Target, a YybH family protein from Saccharopolyspora erythraea: MAQQADDTAQVRELVESWARAVRDRDLDGILAHHSPDLVFYDVPEPGRFRGLDAYRRSWGEEFFPWFGDSGLFELDELEVTAGPETAFCHCVVRCAGSGPDADPAEQLDVRLTMGLARRGGQWSVVHEHHSVAAD

Starting binder, a nanobody: QVQLVESGGRLVQTGGSLRLSCAASGDTFGIYKMGWFRQAPGKEREFVAAISLLIPMRYYADSVAGRFTISRDNAKNTVALQMNSLKPEDTAIYYCAAIRSIGDDETEVYWGQGTQVTVSS

Backbone model:
Amino acid sequence: MAQQADDTAQVRELVESWARAVRDRDLDGILAHHSPDLVFYDVPEPGRFRGLDAYRRSWGEEFFPWFGDSGLFELDELEVTAGPETAFCHCVVRCAGSGPDADPAEQLDVRLTMGLARRGGQWSVVHEHHSVAAD
Amino acid sequence: QVQLVESGGRLVQTGGSLRLSCAASGDTFGIYKMGWFRQAPGKEREFVAAISLLIPMRYYADSVAGRFTISRDNAKNTVALQMNSLKPEDTAIYYCAAIRSIGDDETEVYWGQGTQVTVSS
Repeated sequence: MAQQADDTAQVRELVESWARAVRDRDLDGILAHHSPDLVFYDVPEPGRFRGLDAYRRSWGEEFFPWFGDSGLFELDELEVTAGPETAFCHCVVRCAGSGPDADPAEQLDVRLTMGLARRGGQWSVVHEHHSVAAD
Repeated sequence: QVQLVESGGRLVQTGGSLRLSCAASGDTFGIYKMGWFRQAPGKEREFVAAISLLIPMRYYADSVAGRFTISRDNAKNTVALQMNSLKPEDTAIYYCAAIRSIGDDETEVYWGQGTQVTVSS
């Protein structure tokens, strides 16, 4: 009970720190605590992506031009389940661009799931899945 | 193979408006982004606008932001560029482009043959 609650709090803080890094456009902060063997799915591009180089590009080259200097990126309903060696979480990310052509009607509700593993005593994101609802 | 067909380019007066369209056909599986580039005589091809086909993320060059709007219509392999407040500097051949995913973070880019836009003084 106490150990699981402590692990849950650590993972929650990791994910919230990640969201703050996105809002600050801090690429190093976004990549912090992500494993070199990360596998992720993203919304703007179909396919399965691997590793930190692809992850950095998805933020820096794809997301940030749209996001602008003051976009919206807020986690709603973040729920974390942690065991001693693995964890997962899910939430809805409300995001919107602030670039010169941002349209408020273009707000996205992105479903986020992360899988985490404890590596060398520290939590690391090994899987990340972003999706949007189909109409 | 993917074919891109642009339409709508013509002569228009300064301050006028024009709508370009681009339809992708053929083997369109994996196309996830479409957009527009332009090239004036003697200049390099420059980015104008792009849109993700999976979600409504739009991207614009600073020179056209606020004047041009990219959109997709119900046939999700078709995009349009609404160009308002046109200036002589917007005169160029406008090329449609499409990006296909061909695997783990690998892509191919396809180009249309272009449509001429001329903005007279």

The site combines a target loop running from Val43 to Arg50, a helical stretch bearing Glu62, Pro65 and Trp66, and nonpolar residues including Leu108 and Val132. Numbering is sequential along each chain and follows no antibody scheme. All structures and effects on binding here are computed, not measured.

## Candidate 1

Q: Would ordering Met57Arg + Arg58Lys give me a better binder than I have now?

A: No, the prediction is an equivalent binder, so the starting design remains the parent sequence. In CDR2, position 57 leaves the target's Phe63 and Trp66 for Pro65, while position 58 trades a salt bridge with target Glu106 for a backbone hydrogen bond to Asp101. The pose shifts, and the new contacts may offset the lost ones.

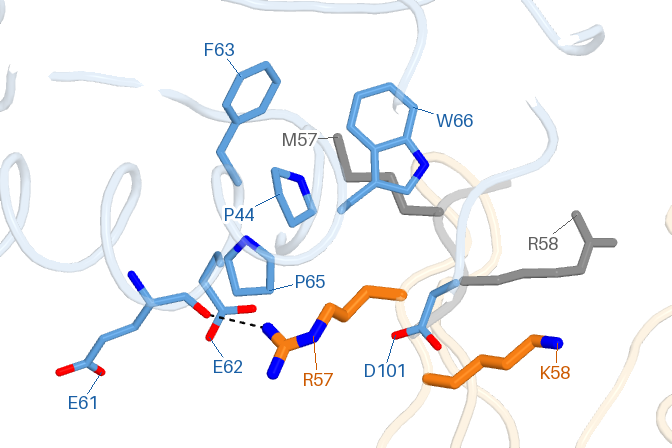
Met57Arg + Arg58Lys, with old side chains gray, new ones orange, and target residues including Phe63, Pro65, Trp66 and Asp101 blue. These views use one predicted model apiece and draw its polar contacts as dashes; a bond that most other predictions lack is treated as absent in the text.

## Candidate 2

Q: Does Tyr32Phe + Tyr59Phe bind more tightly or more loosely than the parent sequence?

A: More loosely, by prediction, and the pair is dropped. In the parent, Tyr32 hydrogen-bonds to target Glu45 and rests on Pro46, while Tyr59 lies against target Glu62. Both changes remove a hydroxyl, but the candidate cannot be placed reliably, leaving the cause unclear.

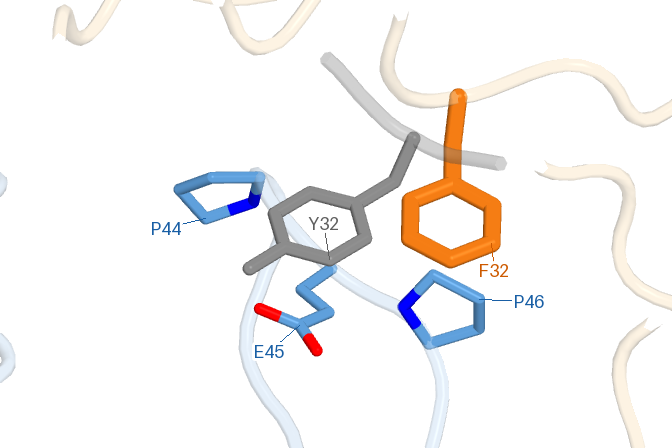
Tyr32Phe beside target Pro44, Glu45 and Pro46.

## Candidate 3

Q: Tyr32Phe + Ile55Val and the parent sequence bind about equally. True or false?

A: False; the candidate is predicted to bind better and becomes the parent. Phe32 loses the hydrogen bond but stays against target Glu45 and Pro46. The smaller Val55 keeps target Val43 and Leu108 and exchanges Val132 for Pro44, while binder Met57 loses target Phe63. Neither change can be credited alone, though the result casts suspicion on Tyr59Phe in the previous pair.

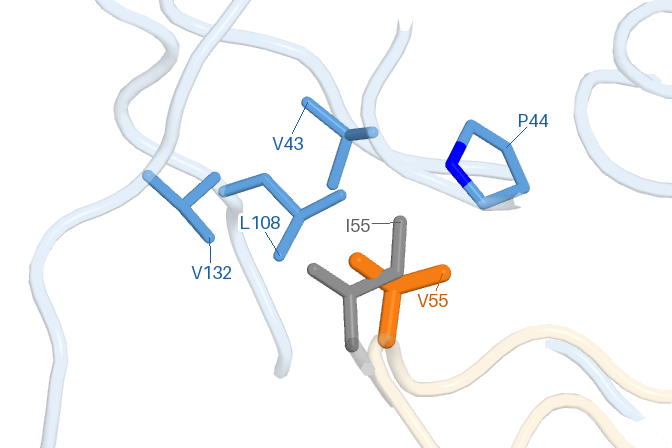
Ile55Val among target Val43, Pro44, Leu108 and Val132.

## Candidate 4

Q: What does Asp105Leu do to affinity for the target?

A: It reduces predicted affinity and is discarded. Asp105 in CDR3 only grazes target Arg48, as does leucine, so the contacts do not explain the loss. Removing a negative charge near an arginine may contribute.

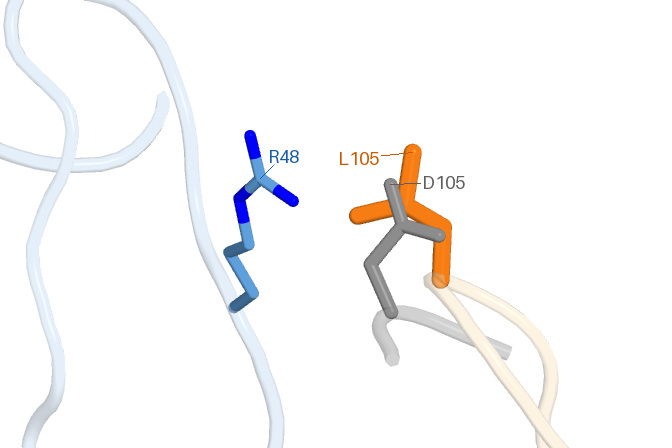
Asp105Leu near target Arg48.

## Candidate 5

Q: Is Ser101Ala + Asp105Glu affinity-enhancing, affinity-reducing or affinity-neutral?

A: Affinity-enhancing, as modelled, and both changes are kept. Binder Ala101 settles against target Pro46, which serine hardly reached. Glu105 lies against target Phe49 and hydrogen-bonds to the Arg50 backbone, plausibly helped by its extra length. Elsewhere, binder Val55 gains target Val132, and binder Asp104 gains a hydrogen bond to the target's Arg48 backbone. Either change, or both, could be responsible.

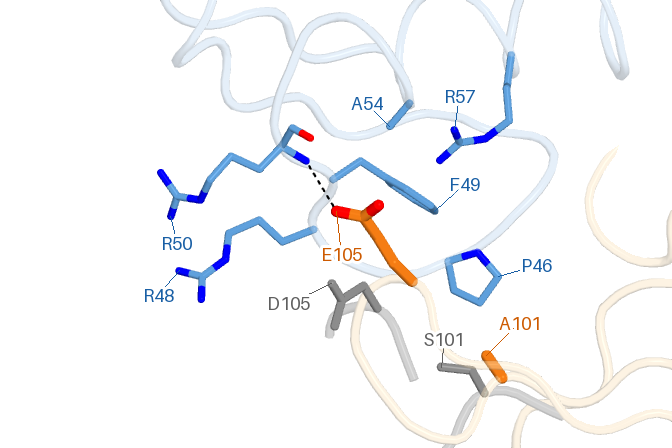
Ser101Ala + Asp105Glu with target Pro46, Arg48, Phe49 and Arg50.

## Candidate 6

Q: Would Val55Pro give me a better binder than the parent sequence?

A: Yes, a far better one by prediction, and it becomes the parent. Valine touched target Val43 and Val132; proline also reaches Pro44 and Leu108. The binder's Phe32 and Ser52 now meet target Pro44, and its Leu54 moves from target Glu45 to Val132. Proline restricts the backbone and may hold CDR2 in a shape that suits this nonpolar patch.

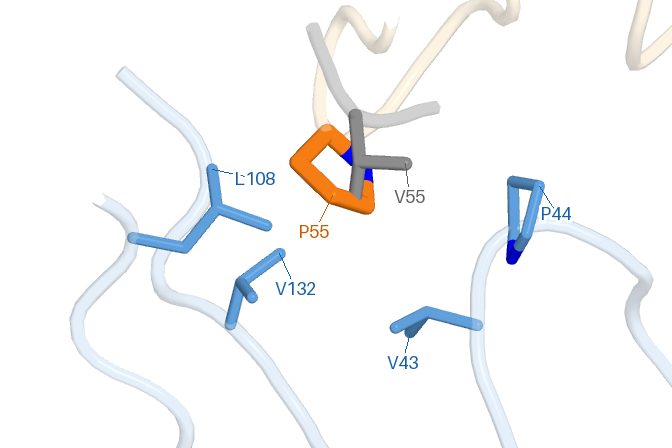
Val55Pro among target Val43, Pro44, Leu108 and Val132.

## Candidate 7

Q: Does Asp104Glu make binding tighter or looser?

A: Looser, according to the prediction, so Asp104 stays. Aspartate touches target Gly47 and Arg48, forming both a salt bridge with Arg48 and a hydrogen bond to its backbone. Glutamate adds a salt bridge to target Arg50 but loses Gly47 and the backbone bond. A close fit to the loop seems to matter more than extra charge pairing.

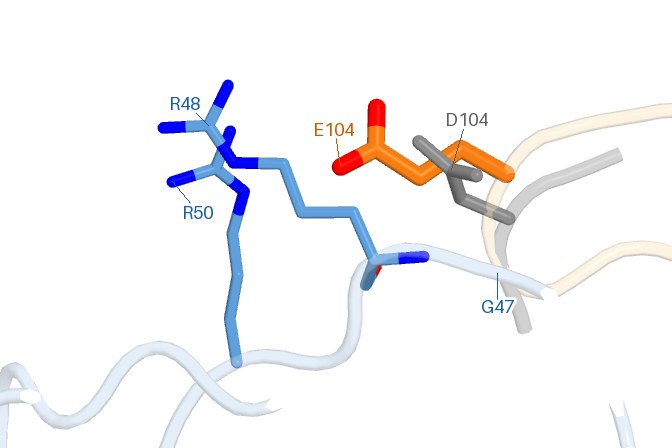
Asp104Glu with target Gly47, Arg48 and Arg50.

## Candidate 8

Q: Pro55Glu + Tyr59Phe binds about as well as the parent sequence. True or false?

A: False; predicted binding is far worse, and neither change is kept. No dependable pose emerges. Glutamate would bring charge into the nonpolar patch around target Val43 and Leu108, and phenylalanine cannot make the hydrogen bond that Tyr59 now forms with target Glu62. Either could be costly.

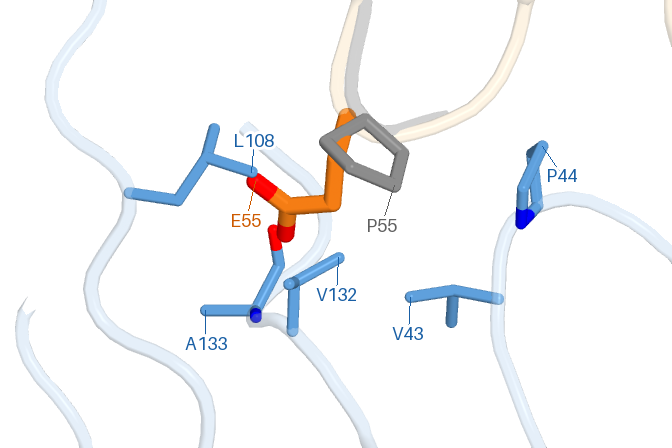
Pro55Glu laid onto the parent's pose, with target Val43, Pro44, Leu108 and Val132.

## Candidate 9

Q: What does Phe32Asn + Lys33His do to affinity?

A: It sharply reduces computed affinity, and the parent stands. In CDR1, Phe32 covers target Pro44, Glu45 and Pro46, and Lys33 forms a salt bridge with target Glu62. The candidate's placement is uncertain, but losing both the aromatic ring and a dependable positive charge is a likely cause.

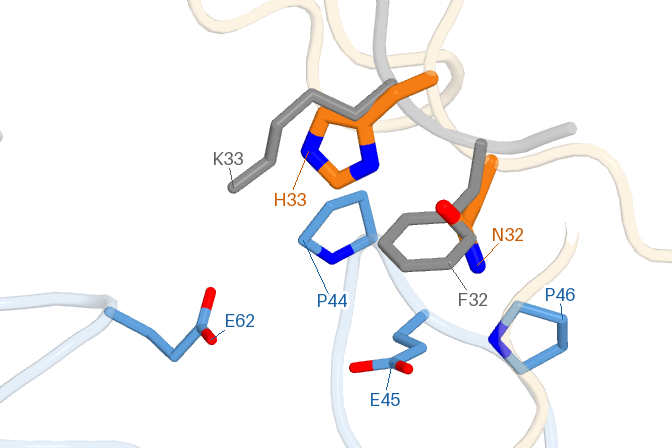
Phe32Asn + Lys33His with target Pro44, Glu45, Pro46 and Glu62.

## Candidate 10

Q: How would you categorise Phe32Glu + Asp104Ile: enhancing, reducing or neutral?

A: Strongly affinity-reducing in the model, so it is set aside. Without a trustworthy pose, the explanation rests on the parent. Glu32 would replace a ring with an acid beside target Glu45, and Ile104 could not keep aspartate's salt bridge to target Arg48.

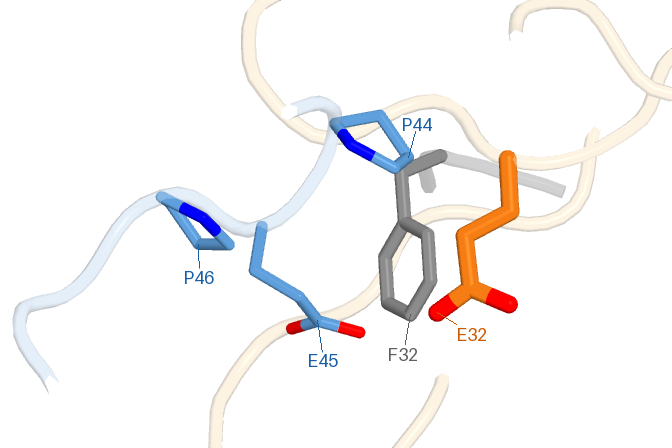
Phe32Glu beside target Pro44, Glu45 and Pro46.

## Candidate 11

Q: Would ordering Pro55Val + Met57Phe give me a better binder?

A: No, a far worse one is predicted, and the parent is retained. Met57 touches target Trp66 and Leu108, whereas Phe57 meets Pro44, Glu62, Phe63 and Trp66. Binder Pro56 also gains target Glu106 and Leu108. However, the binder's Val55 and Leu54 lose target Val132, and its Phe32 and Ser52 lose target Pro44. This undoes much of what arrived with Pro55, suggesting that its removal matters, though Phe57 may share the blame.

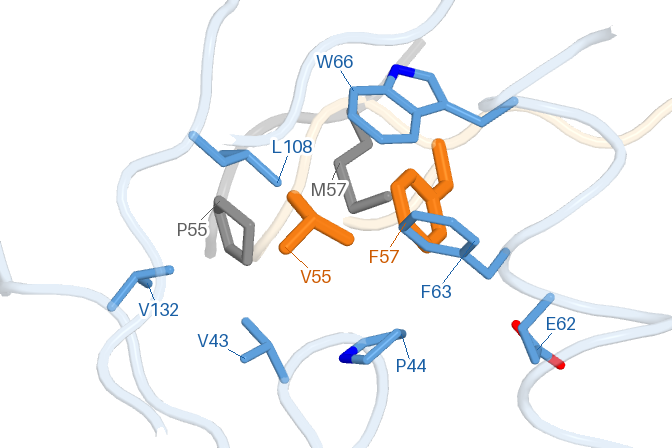
Pro55Val + Met57Phe with target Val43, Pro44, Phe63, Trp66, Leu108 and Val132.

## Candidate 12

Q: Does Leu54Pro bind more tightly or more loosely than the parent sequence?

A: More loosely, as computed, so Leu54 stays. Leucine spans target Val132 and Ala134, while proline reaches only Val132, and the binder's neighbouring Pro55 loses target Pro44. Proline here may bend the loop unfavorably as well as shortening its reach.

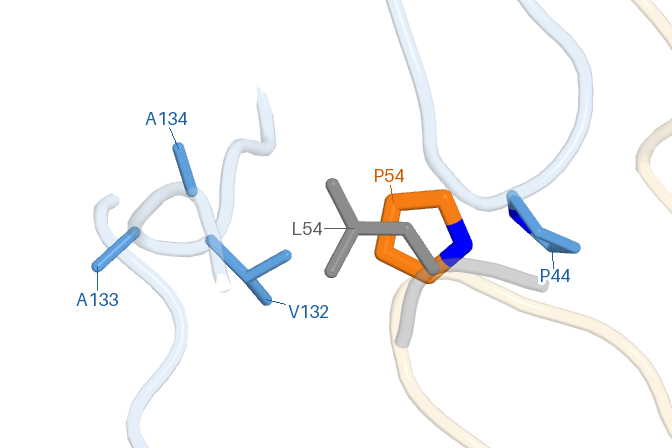
Leu54Pro with target Pro44, Val132, Ala133 and Ala134.

## Candidate 13

Q: Ser52Pro + Tyr59Asp and the parent sequence bind about equally. True or false?

A: False; the candidate is expected to bind far worse and is dropped. In the parent, Ser52 touches target Pro44, while Tyr59 hydrogen-bonds to target Glu62 and leans on Pro65 and Trp66. The new complex is too uncertain to interpret, but proline may distort CDR2, and aspartate would put an acid near Glu62 in place of a ring.

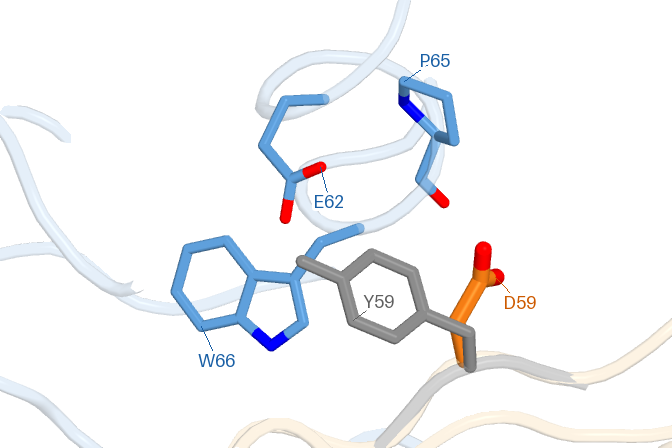
Tyr59Asp laid onto the parent's pose, with target Glu62, Pro65 and Trp66.

## Candidate 14

Q: What does Phe32Tyr + Leu54Glu do to affinity?

A: It leaves predicted affinity about the same, and the parent is unchanged. Tyr32 keeps the ring's contacts and restores the hydrogen bond to target Glu45. Glu54 gives up target Val132 and Ala134 and only brushes Val43 and Pro44. A gain may cancel a loss, or both effects may be small.

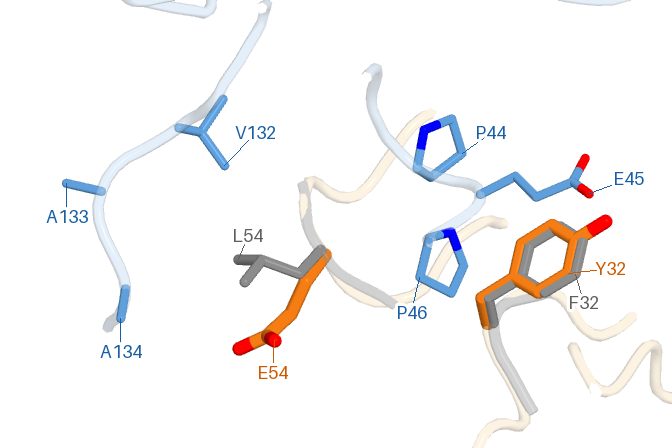
Phe32Tyr + Leu54Glu with target Pro44, Glu45, Pro46, Val132 and Ala134.

## Candidate 15

Q: Is Tyr59Trp + Asp104Asn affinity-enhancing, affinity-reducing or affinity-neutral?

A: Affinity-enhancing by prediction, and both changes join the parent sequence. Trp59 stays against target Pro65 and Trp66 and hydrogen-bonds to the Glu62 backbone. Asn104 loses the salt bridge with target Arg48 but keeps the bond to its backbone, and binder Phe32 loses target Pro44. The larger ring may fit the helix better, and charge at 104 appears dispensable, but neither change is tested alone.

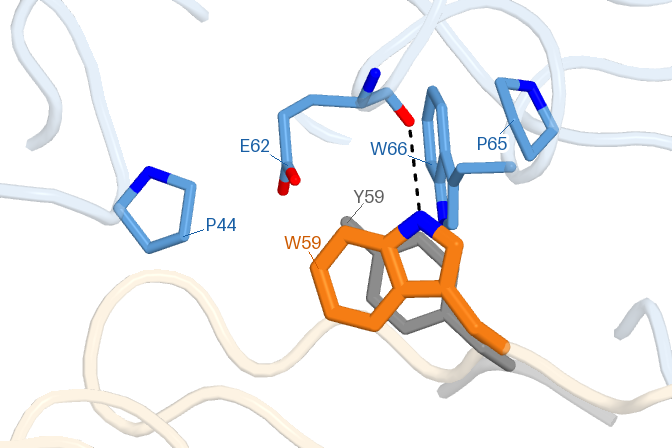
Tyr59Trp with target Pro44, Glu62, Pro65 and Trp66.

## Candidate 16

Q: Would Phe32Met + Lys33Ser give me a better binder than I have now?

A: No, the prediction is a far worse binder, and the pair is rejected. No reliable arrangement is found. Flexible methionine may replace the ring poorly against target Glu45 and Pro46, and serine cannot reproduce lysine's salt bridge to target Glu62.

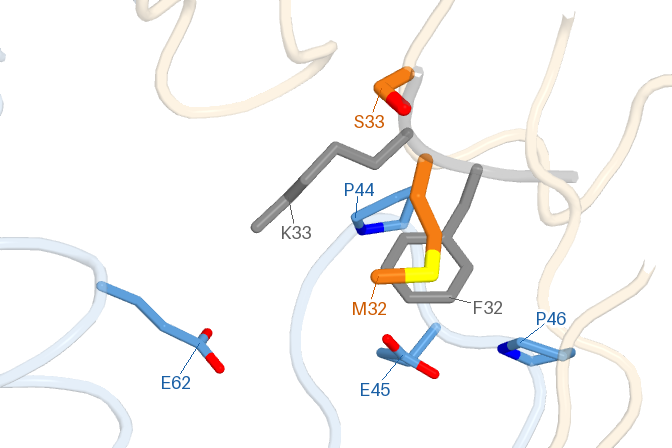
Phe32Met + Lys33Ser with target Pro44, Glu45, Pro46 and Glu62.

## What the target wants

The best design is candidate 15, predicted to bind far better than the start. It carries Tyr32Phe + Ile55Pro + Tyr59Trp + Ser101Ala + Asp104Asn + Asp105Glu.

Final sequence: QVQLVESGGRLVQTGGSLRLSCAASGDTFGIFKMGWFRQAPGKEREFVAAISLLPPMRWYADSVAGRFTISRDNAKNTVALQMNSLKPEDTAIYYCAAIRAIGNEETEVYWGQGTQVTVSS

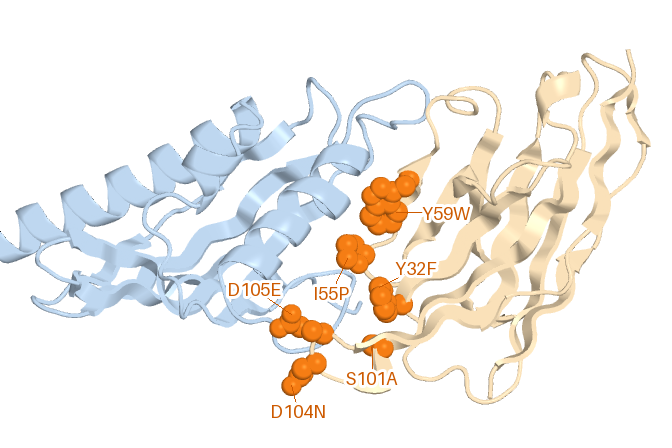
The final complex, with the target pale blue, the binder pale orange, and side chains that differ from the start as orange spheres.

The predictions most clearly favor proline at binder position 55, against the target's Val43, Pro44, Leu108 and Val132, with the binder's Leu54 and Met57 alongside. They also favor an aromatic ring at 32 over target Glu45 and Pro46, lysine at 33 opposite target Glu62, and a ring that can donate a hydrogen bond at 59, although this evidence comes from paired changes. In CDR3, they favor alanine at 101 together with glutamate at 105, and a short polar side chain at 104, with 104 and 105 bonding to the target backbone at Arg48 and Arg50.

The predictions disfavor proline at binder position 54, glutamate at 104 and leucine at 105. Paired changes also warn against charge at 55, phenylalanine or aspartate at 59, proline at 52, and losing the ring at 32 along with Lys33. Extra contacts, such as those of the binder's Phe57 or Glu104, do not ensure better predicted binding when the existing fit is disturbed.